# Substitutions in a minibinder against a MIP18 family-like domain

The binder covers a surface built mostly of loops, where acidic residues lie among prolines and aromatic side chains, with a short helical stretch at one side. This surface belongs to a MIP18 family-like domain-containing protein from Devosiaceae, and the sequence may be just one domain of it.

Target: MTGQQRNAVAEAIRVALRAVIDPELGHNIIDLGMVYAIEVGPDGAAEVVMTTTARFCPASGFLQQAVEERVLGLDGVRAVRVTLSYDPPWTPERMAPEIAARF

Starting binder, 64 residues: PAREMFEEMLRSEELDEETKRRGRRLSEEEIEELYERYQRLYEELPPERARYRFQTYLIIAAWR

Backbone model:
Amino acid sequence: MTGQQRNAVAEAIRVALRAVIDPELGHNIIDLGMVYAIEVGPDGAAEVVMTTTARFCPASGFLQQAVEERVLGLDGVRAVRVTLSYDPPWTPERMAPEIAARF
Amino acid sequence: PAREMFEEMLRSEELDEETKRRGRRLSEEEIEELYERYQRLYEELPPERARYRFQTYLIIAAWR
């Protein structure tokens, strides 16, 4: 897979992840700024680094599974790894402005 | 029980380092207003879910 193809797949992943809703906050995880990184390797192995808005999210397992399933369903993705990270911690500055205004 | 959970969060052990360093300190009045605005969470949700949501709202308020 070329660099252009990998970038296109990563972009498709980001678009698809807008369908994953944080059940605690009611907004999608992209607009909440919960996705830190999306990378796609030459072999189609994807990595998604994500967080939650605070530690000890009761829905973290659900969210990781939802991301995993959504990403695996995309063309060009052979495998996915979802990593939960709180370093750096989430901050409200990461939210889309229109979502931040709703709090 | 909800006020006690709220006061536990105030002890800052549950606030991340970035919010403690860069966020504004909320007055007790401001925190009480947040509690009153979102007290339905504590009445309708299991404690863990209520705590997580309120902690998120507290962080958001600290960055305003």

All structures and binding effects here are computed, and none is measured. Each design is made from, and compared with, the best so far, called the incumbent.

## L45Y

With L45Y, predicted affinity is much lower. Binder L45 lies in a loop without steady target contact, and the variant cannot be placed reliably, so the contacts offer no explanation.

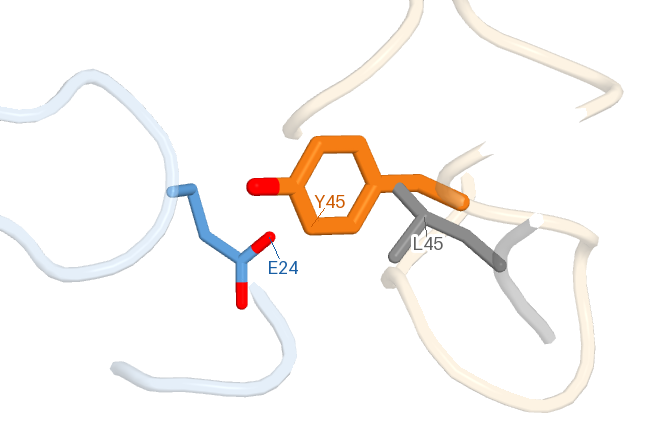
L45Y overlaid on the earlier pose near target E24, with the old side chain gray, the new one orange and target residues blue. The close-ups each come from a single predicted structure, whose polar contacts are dashed; a bond that most other predictions lack is treated as absent in the text.

## Y52M and R53K

Combining Y52M and R53K makes the binder far less likely to bind, by the model. Both sit in helix 4, the main interface helix. Y52 lies against target E24, T52, A54, C57 and P58 and hydrogen-bonds to target T53, while R53 forms a salt bridge with target E24. Lysine keeps the charge, but methionine lacks the ring and hydroxyl. No dependable pose emerges, and the two effects cannot be separated.

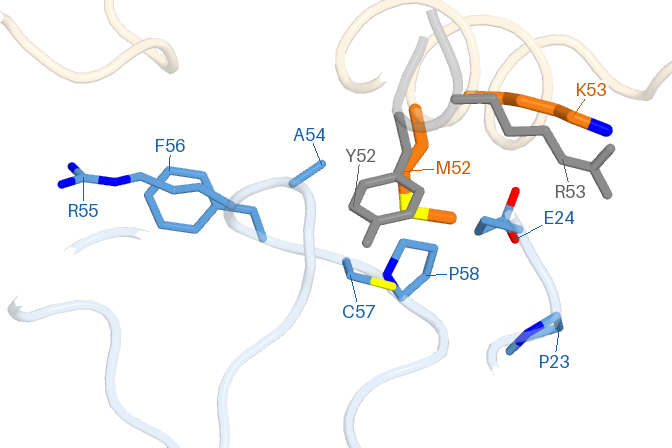
Y52M and R53K beside target P23, E24 and A54 through P58.

## Y52L

The modelled interaction gets much weaker with Y52L alone. Leucine still reaches target A54, C57 and P58, but loses the other contacts, including the hydrogen bonds. Binder T56 also lets go of target T53. Hydrophobic bulk alone appears insufficient here.

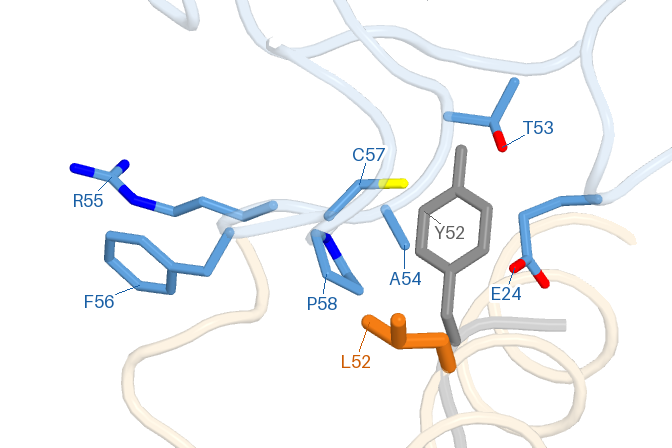
Y52L beside target E24 and T53 through P58.

## Y57L and I59Y

Y57L with I59Y lowers predicted affinity. Both are in helix 4, where L57 keeps the contact with target F103. Y59 retains target W90 and P92 but loses A54, and binder I60 loses target W90. The larger ring may fit less well than isoleucine, though either substitution could be responsible.

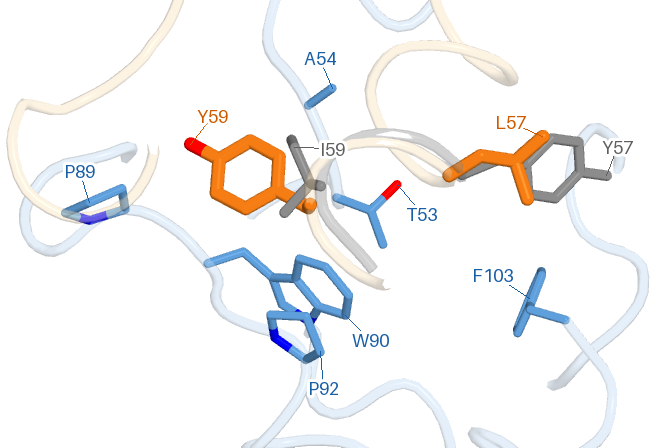
Y57L and I59Y with target T53, A54, P89, W90, P92 and F103.

## T56V

After T56V, the binder is far less likely to bind, by the model, and its position is uncertain. T56, in helix 4, touches target L25 and hydrogen-bonds to target T53. Valine has nearly the same shape with a methyl replacing the hydroxyl, which suggests that the hydrogen bond matters greatly.

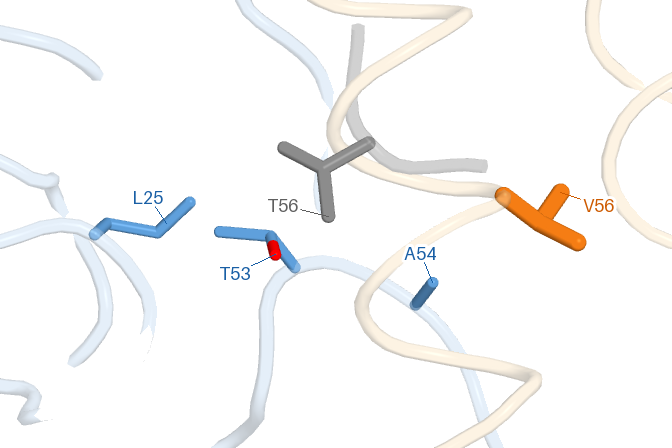
T56V overlaid on the earlier pose, with target L25, T53 and A54.

## D16R and R53N

Predicted affinity is lower for D16R with R53N. Binder loop residue 16 loses its contact with target P89, and N53 offers target E24 a hydrogen bond in place of a salt bridge and side-chain packing. Binder R22 gains a hydrogen bond to the backbone of target T53, while Y52 loses target T52. Any of these losses might contribute.

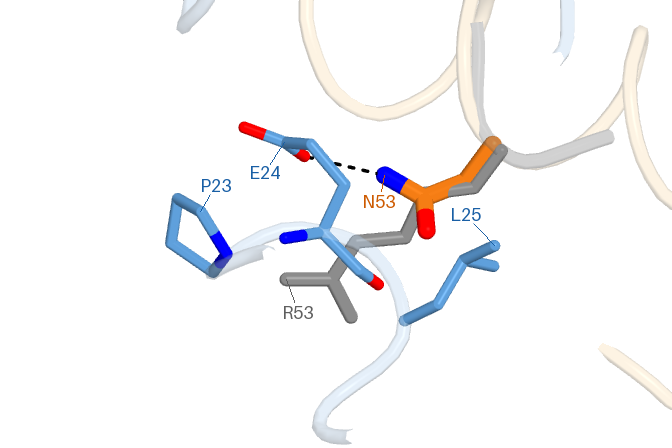
R53N near target P23, E24 and L25.

## Y57R and I59F

Y57R and I59F together greatly weaken the modelled interaction. R57 still touches target F103, but brings charge to a nonpolar partner. F59, like Y59, loses target A54, and binder I60 again loses target W90. The repetition suggests that rings fit poorly at 59, although position 57 changes both times.

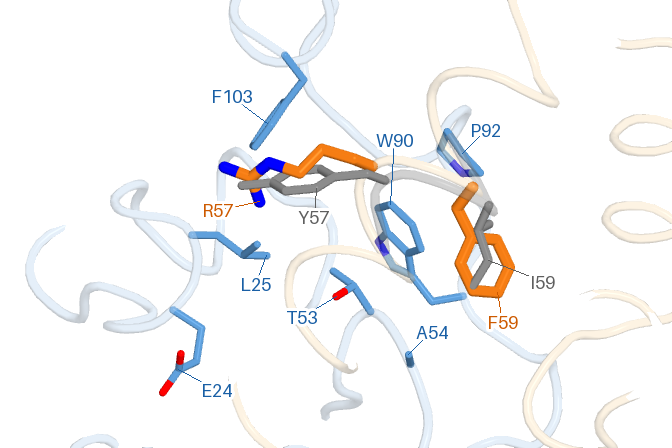
Y57R and I59F with target E24, L25, T53, A54, W90, P92 and F103.

## R22M

R22M gives a lower predicted affinity. In helix 2, R22 only grazes target E93; methionine makes no steady contact, and binder R21 gains one with target P89. Losing a positive charge near a glutamate may matter, but the evidence is thin.

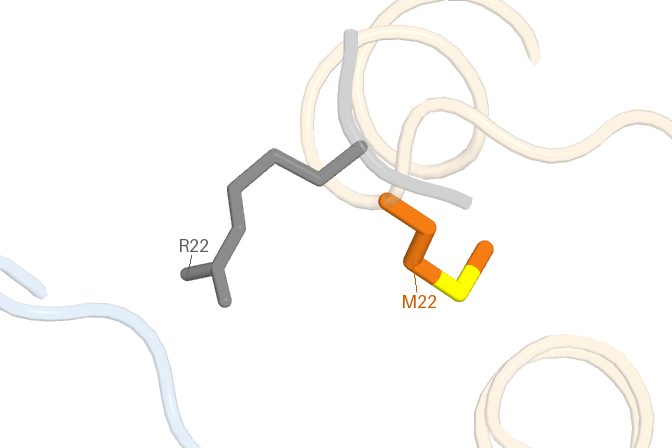
R22M, with the old binder overlaid on the new pose and no target residue close enough to draw.

## T56K and W63R

By the model, T56K with W63R is much less likely to bind, and no reliable pose is found. Lysine replaces the small hydrogen-bonding partner of target T53. Arginine replaces a broad ring that, late in helix 4, covers target T91, P92 and E93. Long, charged side chains may suit neither place.

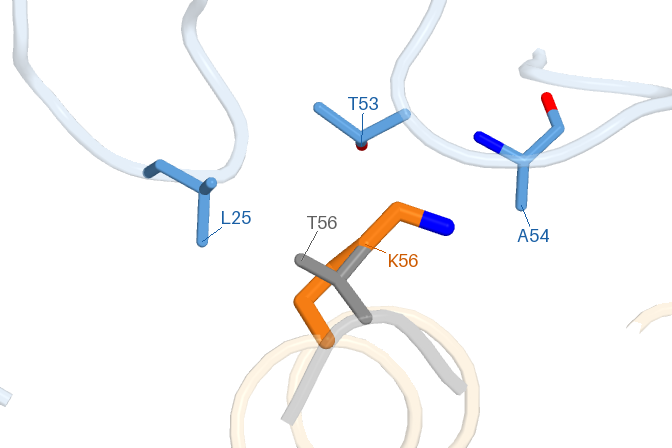
T56K beside target L25, T53 and A54.

## E48R and R64F

The modelled interaction becomes far weaker with E48R and R64F. E48, in helix 4, just brushes target P58, and the terminal R64 hydrogen-bonds to the backbone of target F103. One substitution reverses a charge and the other removes that hydrogen-bond donor, but without a trustworthy pose the cause stays open.

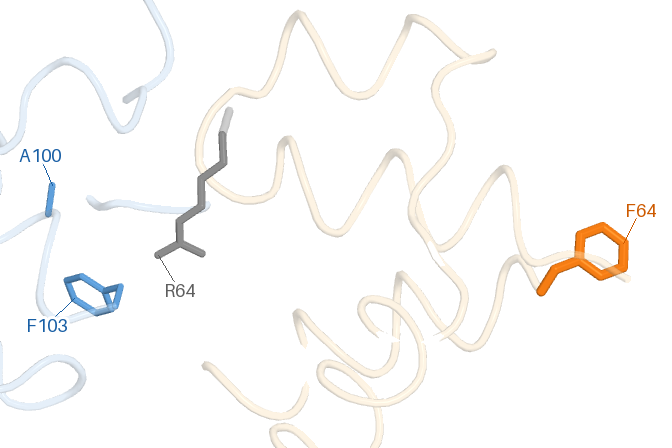
R64F overlaid on the earlier pose, near target A100 and F103.

## W63D

With W63D, predicted affinity is lower. Aspartate keeps only target P92 of tryptophan's three partners. It probably covers too little surface, and its charge may be unwelcome near target E93.

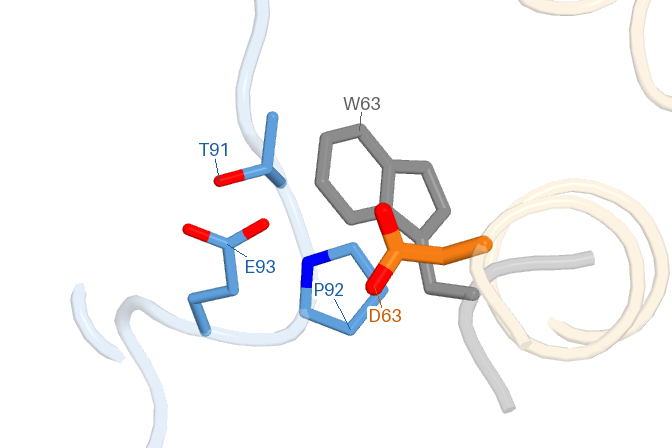
W63D beside target T91, P92 and E93.

## R64L

With R64L, predicted affinity is higher. Leucine gives up the hydrogen bond to target F103 and rests against target P92. Nonpolar contact with the proline ring may be worth more than a hydrogen bond at a chain end. This design becomes the incumbent.

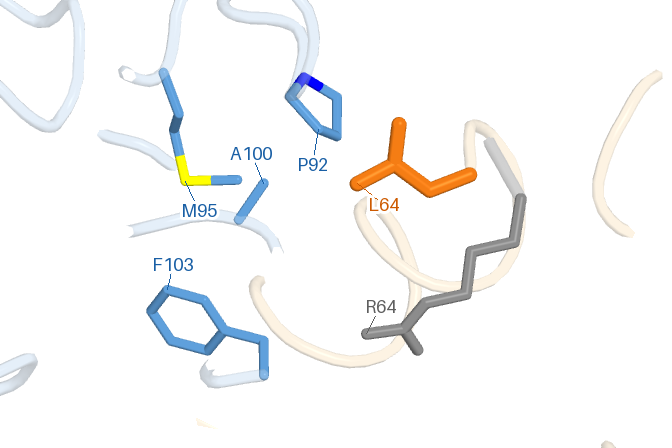
R64L with target P92, M95, A100 and F103.

## A2S and M9A

A2S and M9A strengthen the modelled interaction, and both are carried forward. Neither position, in the opening loop and helix 1 respectively, contacts the target steadily before or after. Binder R49 loses its packing against target E24, so the contacts do not explain the gain.

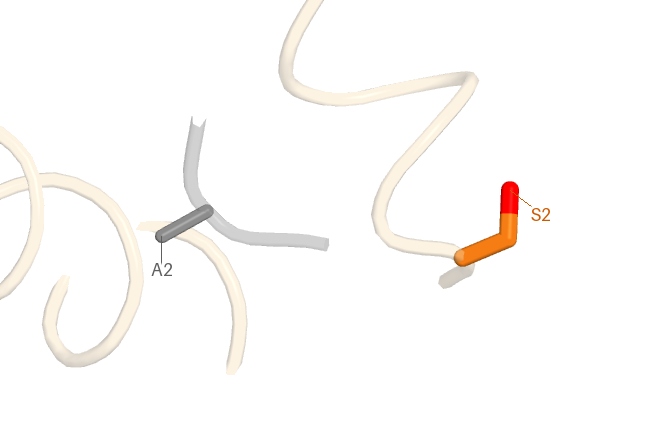
A2S, with the old binder overlaid on the new pose and no target residue within drawing range.

## E14D and L45Y

E14D with L45Y leaves predicted affinity about the same, so the incumbent stays. The shorter acid at loop position 14 still touches target F56, Y45 makes no steady contact, and binder R49 regains its packing against target E24. The earlier penalty for L45Y evidently depends on the surrounding sequence or on variability in the prediction.

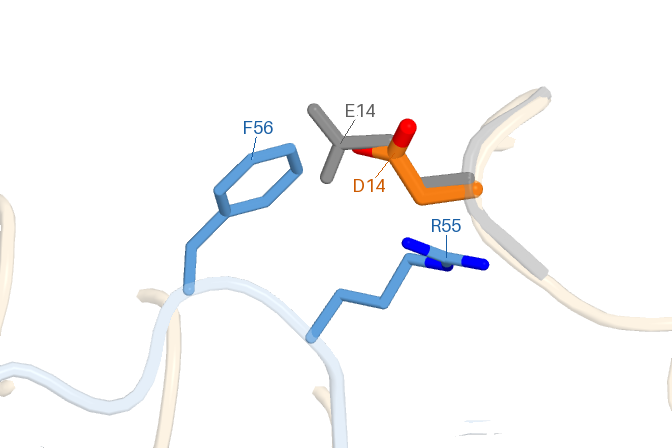
E14D beside target R55 and F56.

## Y57L and W63L

Pairing Y57L with W63L makes binding far less likely, by the model. Leucines replace the rings that meet target F103 and target T91 through E93, and the binder has no well-defined placement. Reduced coverage is a plausible cause, though neither substitution is isolated.

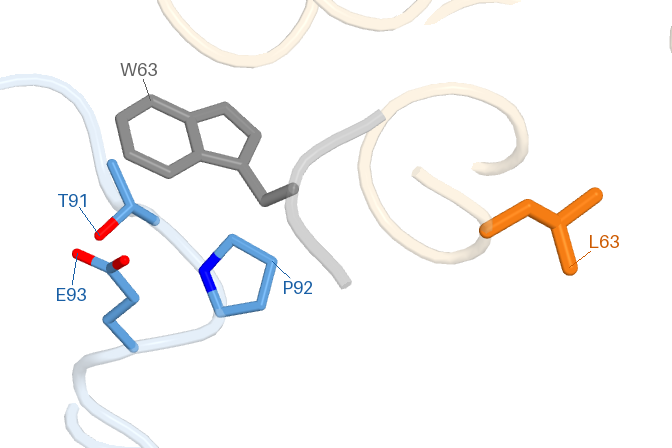
W63L overlaid on the earlier pose, with target T91, P92 and E93.

## Y52T and I60F

Predicted affinity is much lower with Y52T and I60F, and the pose is unresolved. Threonine keeps a hydroxyl but lacks tyrosine's reach. Phenylalanine may crowd the spot where I60, in helix 4, meets target W90, P92 and F103. Given the Y52L result, losing the tyrosine could be enough.

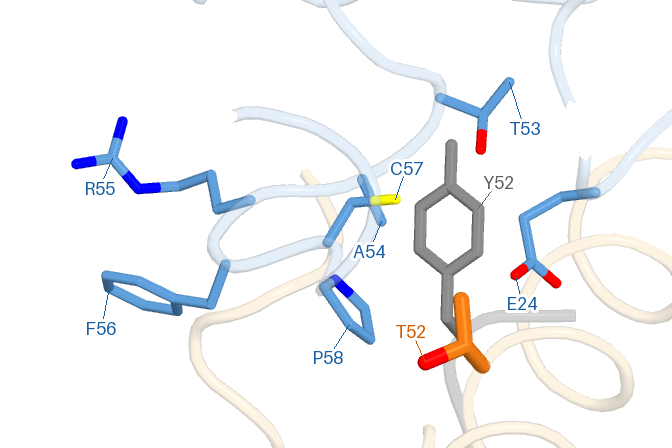
Y52T beside target E24 and T53 through P58.

## E14D and R53I

The modelled interaction gets stronger with E14D and R53I, and both are kept. D14 still touches target F56. I53 lies against target E24 without arginine's salt bridge or backbone hydrogen bond. Binder Y52 gains a hydrogen bond to target D22, R51 reaches target F56, and R49 trades target P58 for packing against E24. These adjustments may explain the gain, which cannot be assigned to either substitution alone.

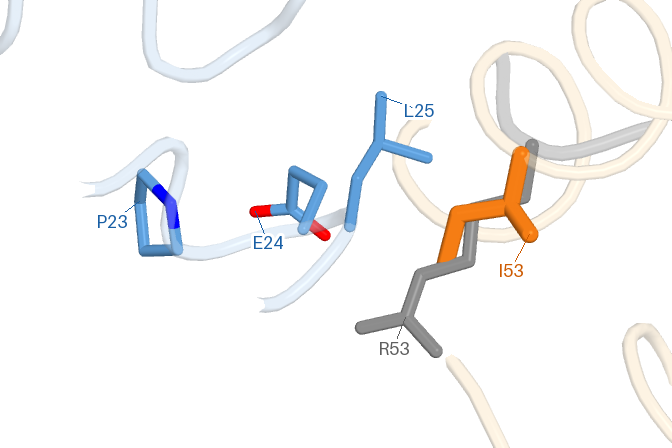
R53I near target P23, E24 and L25.

## The resulting complex

The best design carries A2S, M9A, E14D, R53I and R64L. Its predicted affinity is far higher than that of the starting binder, and its interface is modelled with confidence.

Final binder: PSREMFEEALRSEDLDEETKRRGRRLSEEEIEELYERYQRLYEELPPERARYIFQTYLIIAAWL

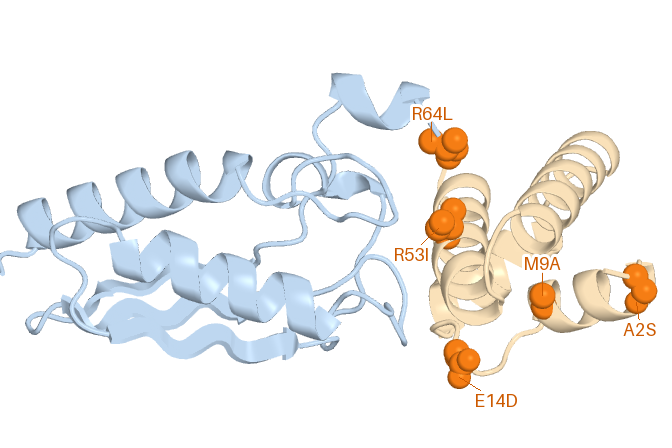
The final complex, with the target pale blue, the binder pale orange and the side chains that differ from the start as orange spheres.

## What this target wants from a binder

The predictions favor an interface carried by helix 4, with two hydroxyl-bearing anchors. Binder Y52 spreads over the target loops and hydrogen-bonds to target D22 and T53, while binder T56 also hydrogen-bonds to target T53. Purely hydrophobic replacements are best avoided at both.

Farther along, the model favors nonpolar coverage: binder W63 over target T91 through E93, I59 and I60 against target W90 and P92, and Y57 against target F103. Aspartate at 63 is disfavored. So, less certainly, are rings at 59 or 60 and replacements at 57, all tested only in pairs.

Binder R49 keeps a salt bridge to target E24, and position 53 can be isoleucine, at least alongside D14. Leucine is preferred to arginine at 64, although its contact with target P92 does not persist in the final model. At the periphery, the predictions favor retaining R22, and D14 and D16 supply contacts with target F56 and P89.